Engineer: The target is a mobile element protein from Leuconostoc.

Target sequence: MSKYSNEFKLMVVKEWLSGQNSLPELVKKYAINNDHAIREWRDEYLVTDSIGSKNHKSYSPEFKMTVLNYLETHSHSEAARHFAVFPSTTIGNWLRSYRIFGYQVGTAMG

Starting nanobody, numbered sequentially like the target: QVQLVESGGGLVQPGGSLRLSCAASGFTFSKARFNWYRQVPGQGLEWVTSISTDGEIYYADSVKGRFTVSRDNPKSTVSLQMNSLKPEDTGVYYCMAREGGRRNGPHWGQGTQVTVSS

Predicted complex (target, then binder):
Amino acid sequence: MSKYSNEFKLMVVKEWLSGQNSLPELVKKYAINNDHAIREWRDEYLVTDSIGSKNHKSYSPEFKMTVLNYLETHSHSEAARHFAVFPSTTIGNWLRSYRIFGYQVGTAMG
Amino acid sequence: QVQLVESGGGLVQPGGSLRLSCAASGFTFSKARFNWYRQVPGQGLEWVTSISTDGEIYYADSVKGRFTVSRDNPKSTVSLQMNSLKPEDTGVYYCMAREGGRRNGPHWGQGTQVTVSS
Repeated sequence: MSKYSNEFKLMVVKEWLSGQNSLPELVKKYAINNDHAIREWRDEYLVTDSIGSKNHKSYSPEFKMTVLNYLETHSHSEAARHFAVFPSTTIGNWLRSYRIFGYQVGTAMG
Repeated sequence: QVQLVESGGGLVQPGGSLRLSCAASGFTFSKARFNWYRQVPGQGLEWVTSISTDGEIYYADSVKGRFTVSRDNPKSTVSLQMNSLKPEDTGVYYCMAREGGRRNGPHWGQGTQVTVSS
């Protein structure tokens, strides 16, 4: 459960995108812990046209492996944006599981 | 089935102009938000501009006043007019689309190279 409402996140993102405030100004104005959160909210909005949608997705093992292979040459944030997997910590969880369990997790994660 | 094809890239001198096109097929064009990103050498993908289903437009600070995005729903194309180009605008430009309602996407094009050099 996020500390911030979806409506608040969208308001902040739109203030940033409109040019009303710079990212440092928004962090200070709203006392947000770090600007990475605002960047992720922007990415989610620009990719999915929404923030915090209640779309429950089950990801196939094949899809997860595709995303993890993308990390060989891209960041977690880039992968989240590219595949529309939000929040990006979801990808981190998949990577951690793969490192612990390897190929067997690909099958069991389904 | 879903395709986004960018075109219009090339080599141009600083101060010059290019017009990129993104031709879209295989989904309901009028229900999709379009984004332009660019891959700058040695860096990650940088967001450039967005145009929503209702025509709301946003630009990255680095391109405001120089770039203009537009969409033509009957022709299923999105265009990016790039003026006053600078060497730092060099990169591979990608069109990305997502249809509302999360049925399809996100969909990415293959990219078009823009090189700004004397």

Analyst: All structures and binding effects here are computed predictions, with no laboratory measurements behind them.

Engineer: The first trial is E56P+Y58F in CDR2. The binder's Glu56 grazes the target's Lys14 and Tyr45, and its Tyr58 rests against Leu17. Would this disrupt binding?

Analyst: Yes, predicted binding is badly disrupted, and no reliable complex emerges. Proline may strain the backbone, while phenylalanine lacks tyrosine's hydroxyl, but their effects cannot be separated.

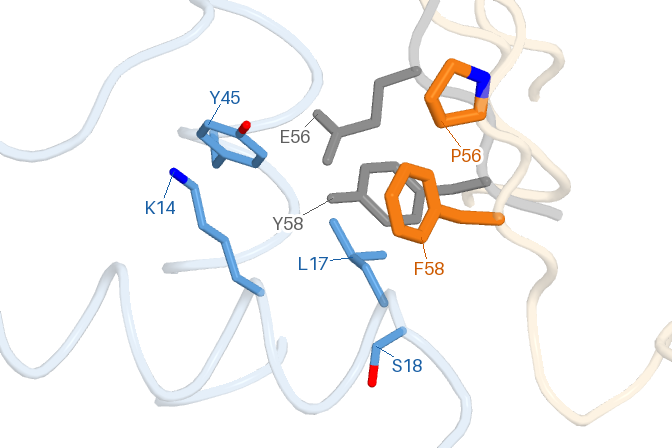
E56P+Y58F near the target's Lys14, Leu17, Ser18 and Tyr45, with old side chains gray, new ones orange and target residues blue. Dashes in these pictures mark polar contacts in a single prediction; some don't hold up in repeat predictions, and the text doesn't count them.

Engineer: Next is N35H+Y58F. The binder's Asn35, in CDR1, hydrogen-bonds to the target's Leu46 backbone, and Tyr58 meets Leu17. What is your verdict: help, hindrance or neither?

Analyst: A large predicted hindrance, with no dependable placement. Histidine's ring may not fit where the small amide bonds, although Y58F, shared with the previous trial, could also be responsible.

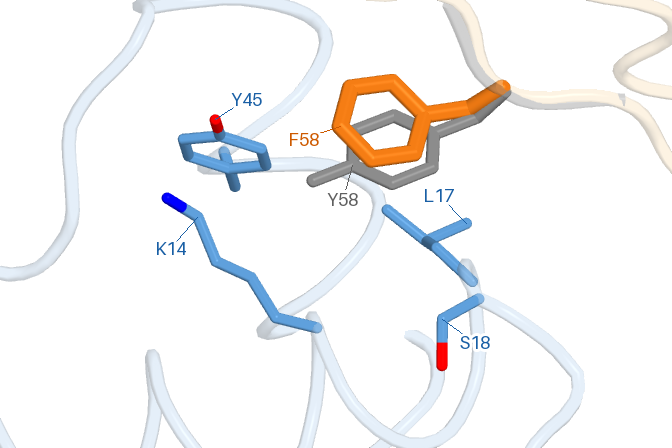
Y58F overlaid on the parent's pose, beside the target's Lys14, Leu17, Ser18 and Tyr45.

Engineer: In S50T+R98I, the binder's Ser50 in CDR2 brushes the target's Leu46, and Arg98 in CDR3 lies against Val47 and Thr48. Does this make a weaker binder?

Analyst: Yes, much weaker in the prediction, and its position becomes uncertain. Both replacements branch close to the backbone and might crowd their surroundings. Isoleucine also gives up arginine's reach and charge.

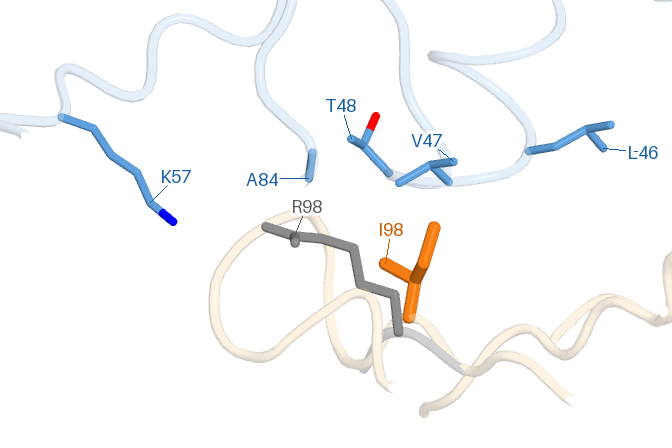
R98I overlaid on the parent's pose, with the target's Leu46, Val47, Thr48, Lys57 and Ala84.

Engineer: E99R+G100K+R102Y+P106L changes CDR3. The binder's Glu99 and Gly100 have no lasting contacts. Arg102 hydrogen-bonds to the target's Ser53 and touches Asn55, while Pro106 sits against Phe83 and Ala84. Is binding disrupted?

Analyst: Severely, by the prediction, which finds no convincing complex. Removing both a glycine and a proline could reshape the loop, though no single mutation can be blamed.

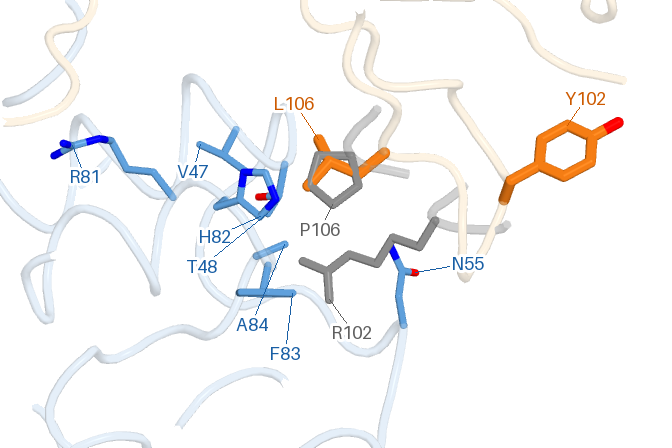
P106L and R102Y, with target residues including Asn55, Phe83 and Ala84.

Engineer: What about F34V+R98K+R102K+R103G? The binder's Phe34 and Arg103 make no persistent contact. Arg98 meets the target's Val47 and Thr48, and Arg102 meets Ser53 and Asn55. Help or hindrance?

Analyst: A large predicted help, so this becomes the parent. Lys98 lies against the target's Val47 and Ala84, and Lys102 against Asn55 and Lys57. The binder's Gly101 gains a backbone-to-backbone hydrogen bond with Thr48, while Val34 and Gly103 stay off the target. Slimmer side chains and an added glycine may let CDR3 settle better, but the credit belongs to the whole set.

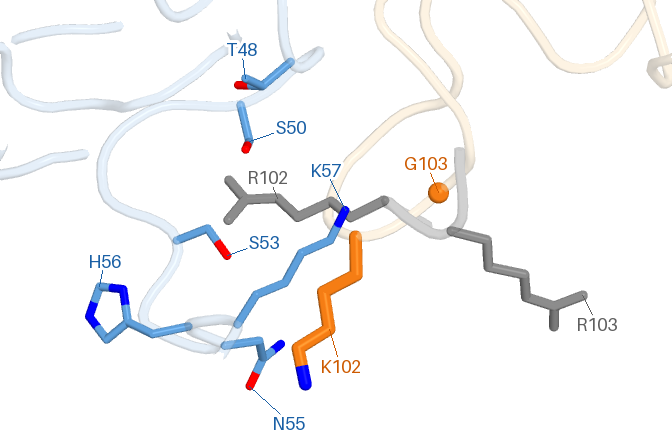
R102K and R103G, with target residues including Thr48, Ser53, Asn55 and Lys57.

Engineer: On that parent comes N35R+K98F+G101N+K102E. The binder's Asn35 bonds to the target's Leu46 backbone, and Lys98, Gly101 and Lys102 make the contacts you just described. Is it weaker?

Analyst: Yes, far weaker as modelled, with no trustworthy arrangement. Arginine and phenylalanine may be too bulky near the target's Leu46 and Val47, and losing Gly101 could restrict the loop.

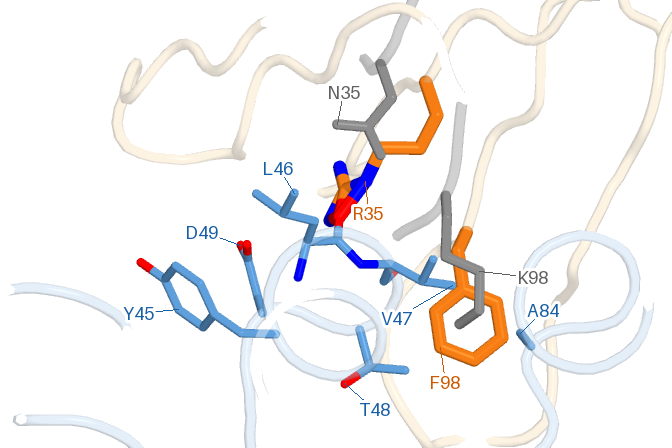
N35R and K98F, with target residues including Leu46, Val47 and Ala84.

Engineer: N35L+P106S replaces the binder's Asn35, bonded to the target's Leu46, and Pro106, nestled against Phe83 and Ala84. Would that disrupt binding?

Analyst: Yes, the predicted loss is large, and the binder finds no settled position. Leucine's side chain cannot hydrogen-bond, and serine offers less nonpolar surface than proline. Either could explain it.

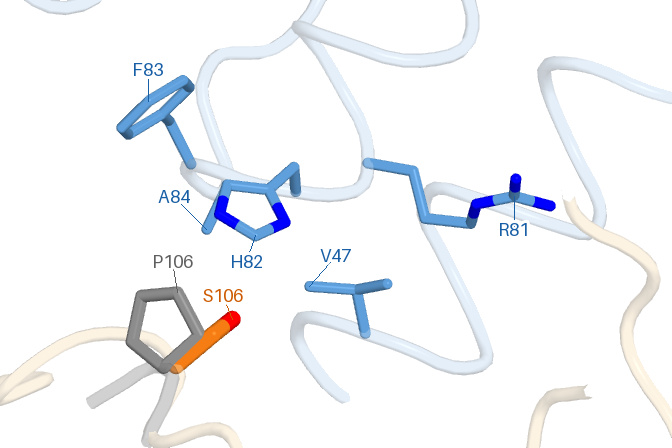
P106S overlaid on the parent's pose, near the target's His82, Phe83 and Ala84.

Engineer: In T53S+G100K, the binder's Thr53 in CDR2 has no regular partner, and Gly100 skims the target's Thr48 and Asp49. Your verdict?

Analyst: Neither help nor hindrance, really: predicted binding is about the same, and the parent stays. Ser53 makes no lasting contact, while Lys100 reaches the target's Asp49. The binder's Glu56 gains a hydrogen bond to Tyr45, but Gly101 loses its bond to Thr48, so the changes may cancel.

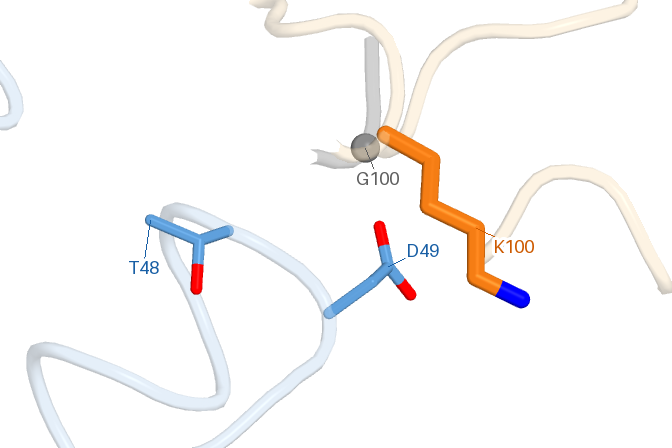
G100K beside the target's Thr48 and Asp49.

Engineer: Now I57P+K98R+G100K+K102Y. The binder's Ile57 is off the target, and Gly100 skims it. Lys98 touches the target's Val47 and Ala84, and Lys102 touches Asn55 and Lys57. Does binding weaken?

Analyst: Yes, greatly, according to the prediction. Arg98 keeps only the target's Ala84, Tyr102 just grazes Lys57, and Pro57 and Lys100 have no stable contacts. Gly101 loses its bond to Thr48, as in the previous G100K variant. CDR3 seems to loosen its hold, though proline might also disturb CDR2.

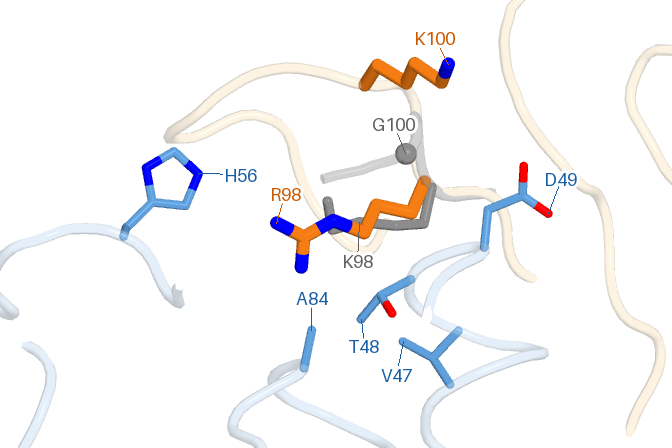
K98R and G100K, with target residues including Val47, Thr48, Asp49 and Ala84.

Engineer: With S50G+Y58W, the binder changes Ser50, which brushes the target's Leu46, and Tyr58, which rests on Leu17. Would this disrupt binding?

Analyst: No, it plainly enhances predicted binding and becomes the parent. Trp58 spreads across the target's Lys14, Leu17 and Ser18, while Gly50 makes no lasting contact. The binder's Arg33 gains a hydrogen bond to the Leu46 backbone and closer contact with Val47 and Asp49, although Gly101 loses its bond to Thr48. The broader ring probably covers this helix better, and glycine may make room, but neither mutation is tested alone.

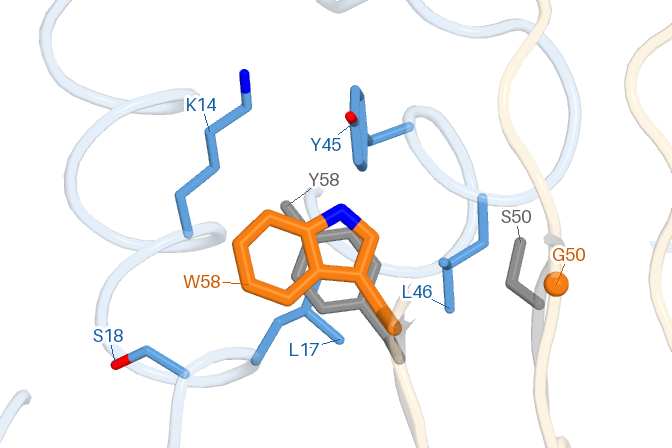
Y58W and S50G, with the target's Lys14, Leu17, Ser18, Tyr45 and Leu46.

Engineer: Next is R33Y+N35Y+S52N+T53H. In this parent, the binder's Arg33 in CDR1 forms a salt bridge with the target's Asp49 and, like Asn35, bonds to the Leu46 backbone. Ser52 grazes Tyr45 and Asp49, and Thr53 now hydrogen-bonds to Asp49. Help, hindrance or neither?

Analyst: A major hindrance in the prediction, leaving no credible complex. The salt bridge becomes impossible, and larger residues may crowd a closely fitted polar patch.

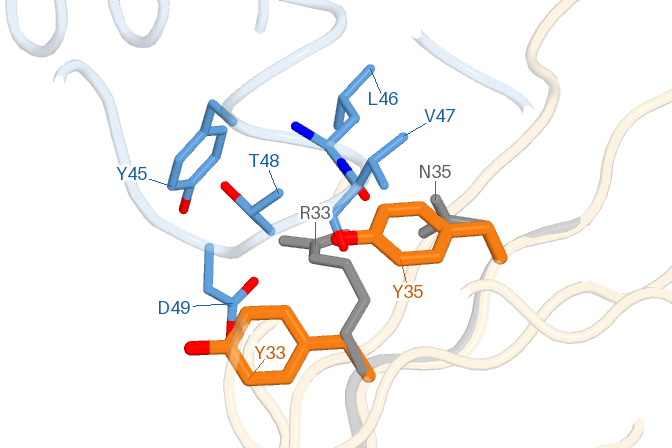
R33Y and N35Y overlaid on the parent's pose, along the target's Tyr45 through Asp49.

Engineer: T53G+D54S+W58Y+Y59A is all in CDR2. The binder's Thr53 bonds to the target's Asp49, which Asp54 brushes. Trp58 covers Lys14, Leu17 and Ser18, and Tyr59 grazes Leu17. Is this a weaker binder?

Analyst: Yes, it is expected to be much weaker. Gly53 only skims the target's Asp49, Tyr58 reaches just Leu17, and Ser54 and Ala59 lose touch. Elsewhere, the binder's Glu56 loses a salt bridge to Lys14, Lys64 a hydrogen bond to the Ser18 backbone, and Lys98 its contact with Ala84. This fits the idea that tryptophan's breadth matters, without isolating it.

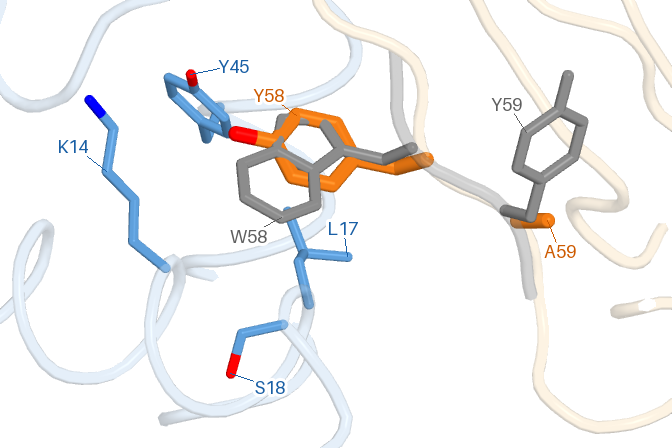
W58Y and Y59A, with the target's Lys14, Leu17, Ser18 and Tyr45.

Engineer: Consider R33N+E56S+M96L+K102S. The binder's Arg33 pairs with the target's Asp49, and Glu56 pairs with Lys14 and bonds to Tyr45. In CDR3, Met96 brushes Leu46 and Val47, and Lys102 touches Asn55. Is binding disrupted?

Analyst: Yes, heavily, as computed, and no placement is reliable. Short, neutral residues at 33 and 56 cannot form salt bridges, which is a plausible cause.

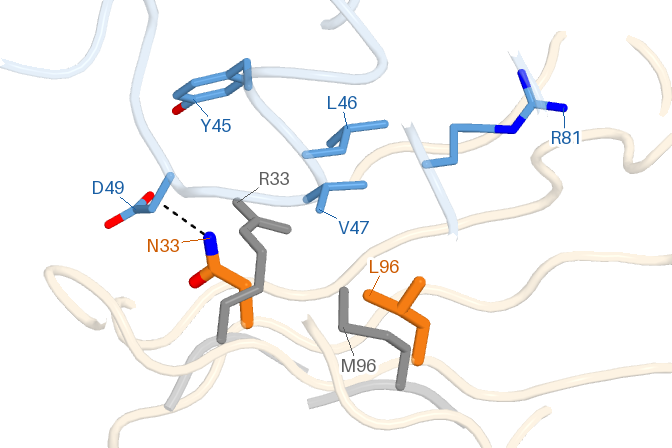
R33N and M96L, with target residues including Leu46, Val47 and Asp49.

Engineer: R33Q+D54N+E56S+K102A again changes the binder's Arg33, Glu56 and Lys102, partners of the target's Asp49, Lys14 and Asn55, along with Asp54 at the edge of Asp49. Your verdict?

Analyst: A large predicted hindrance, with the complex left uncertain. Glutamine is longer than asparagine but still uncharged, so the same salt bridges are unavailable. The other mutations may contribute.

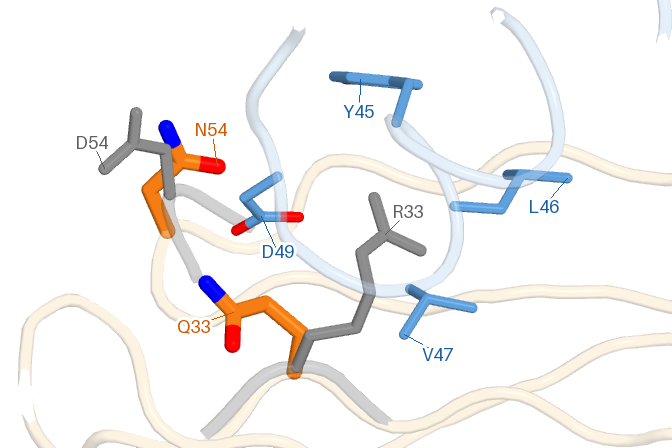
R33Q and D54N overlaid on the parent's pose, with the target's Tyr45, Leu46, Val47 and Asp49.

Engineer: What about just R33Y+N35Y? Both original binder residues bond to the target's Leu46 backbone, and Arg33 also pairs with Asp49. Does binding weaken?

Analyst: Yes, sharply in the prediction, with no clear docking position. This pair is damaging even without the earlier CDR2 mutations. Aromatic rings probably cannot reproduce the original hydrogen-bond geometry, and they supply no positive charge.

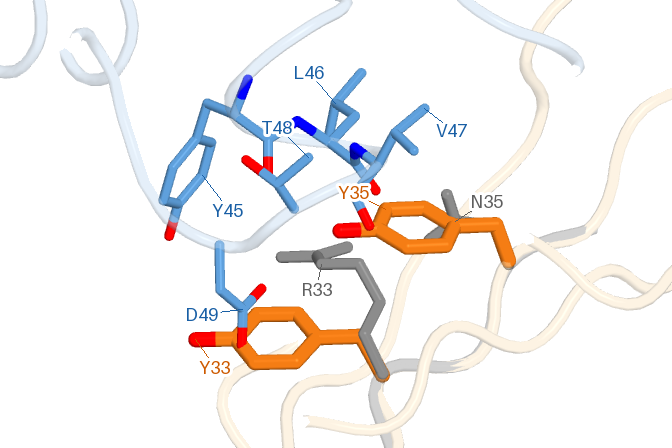
R33Y+N35Y overlaid on the parent's pose, beside the target's Tyr45 through Asp49.

Engineer: In R33Y+T53V+E56R+P106S, the binder's Arg33 and Thr53 hold the target's Asp49, Glu56 pairs with Lys14, and Pro106 meets Phe83 and Ala84. Would binding be disrupted?

Analyst: Yes, the predicted damage is large, and no believable complex forms. Valine has threonine's shape without its hydroxyl, and arginine at 56 would bring positive charge toward the target's Lys14. Any of the mutations could matter.

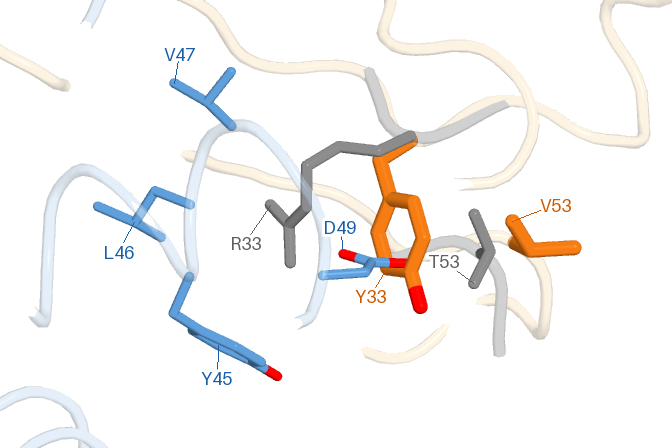
R33Y and T53V overlaid on the parent's pose, with the target's Tyr45, Leu46, Val47 and Asp49.

Engineer: T53D+D54F changes the binder's Thr53, which bonds to the target's Asp49 through both backbone and side chain, and Asp54, which only brushes it. Help or hindrance?

Analyst: A strong hindrance as modelled, with no secure placement. Aspartate at 53 would likely repel the target's Asp49, though the bulky phenylalanine may also interfere.

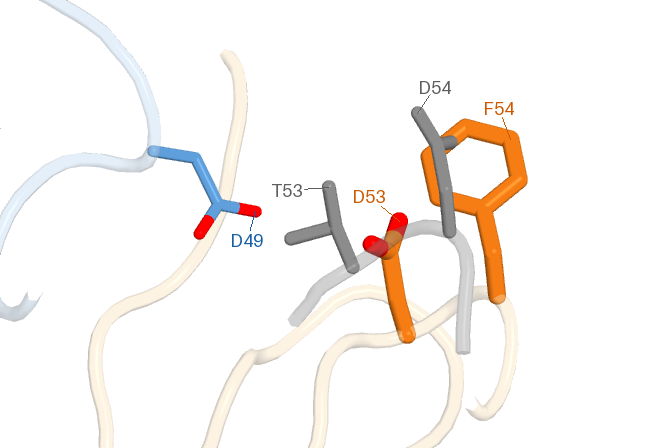
T53D+D54F overlaid on the parent's pose, next to the target's Asp49.

Engineer: Take R33L+N35H+S52T+T53D. The binder's Arg33 and Asn35 bond to the target's Leu46 backbone, Arg33 and Thr53 hold Asp49, and Ser52 grazes Tyr45 and Asp49. Is it weaker?

Analyst: Yes, far weaker by prediction, and the binder cannot be placed with confidence. The target's Asp49 would lose a positive partner and gain a negative neighbor, which probably compounds any poor fit of histidine at 35.

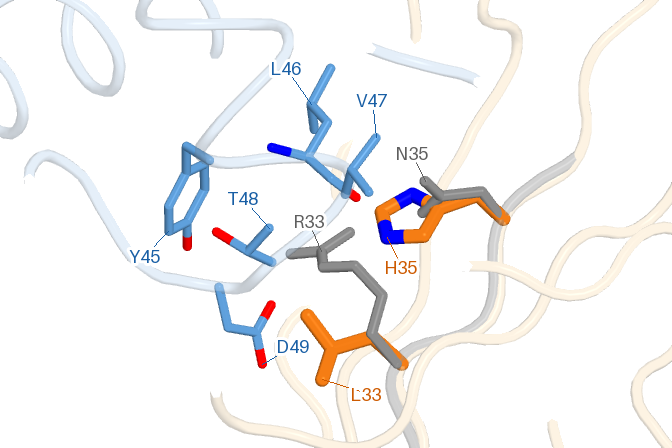
R33L and N35H overlaid on the parent's pose, along the target's Tyr45 through Asp49.

Engineer: Which design is best overall?

Analyst: The one carrying F34V+R98K+R102K+R103G and S50G+Y58W. It has a confidently modelled interface and is predicted to bind far better than the start.

Final sequence: QVQLVESGGGLVQPGGSLRLSCAASGFTFSKARVNWYRQVPGQGLEWVTGISTDGEIWYADSVKGRFTVSRDNPKSTVSLQMNSLKPEDTGVYYCMAKEGGKGNGPHWGQGTQVTVSS

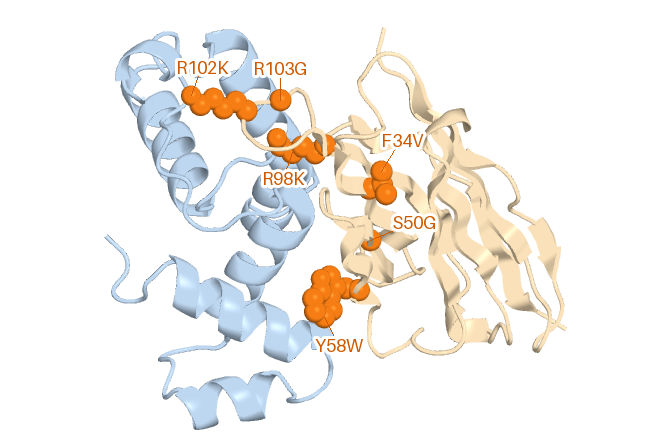
The final complex, with the target pale blue, the binder pale orange and side chains that differ from the start as orange spheres.

Engineer: So what does this target want from a binder?

Analyst: The predictions favor polar partners for the target's Leu46 backbone and Asp49: a long, positive Arg33, a compact Asn35 and a hydroxyl-bearing Thr53. Around the target's Lys14, Leu17 and Ser18, they favor a broad Trp58 and an acidic Glu56, with a tiny Gly50 and support from the framework's Trp47 and Lys64.

In CDR3, they favor slender lysines at 98 and 102, although Lys98 sits near the target's like-charged Lys57, plus Gly103 and a Pro106 that meets Phe83 and Ala84. The framework's Tyr37, Leu45 and Trp108, never varied, hold the target's Arg81 and His82.

They argue against neutralizing position 33 or 56, adding bulk at 35, placing an acid at 53 and putting proline at 56 or 57. Since every trial combines mutations, each single-residue preference remains an inference.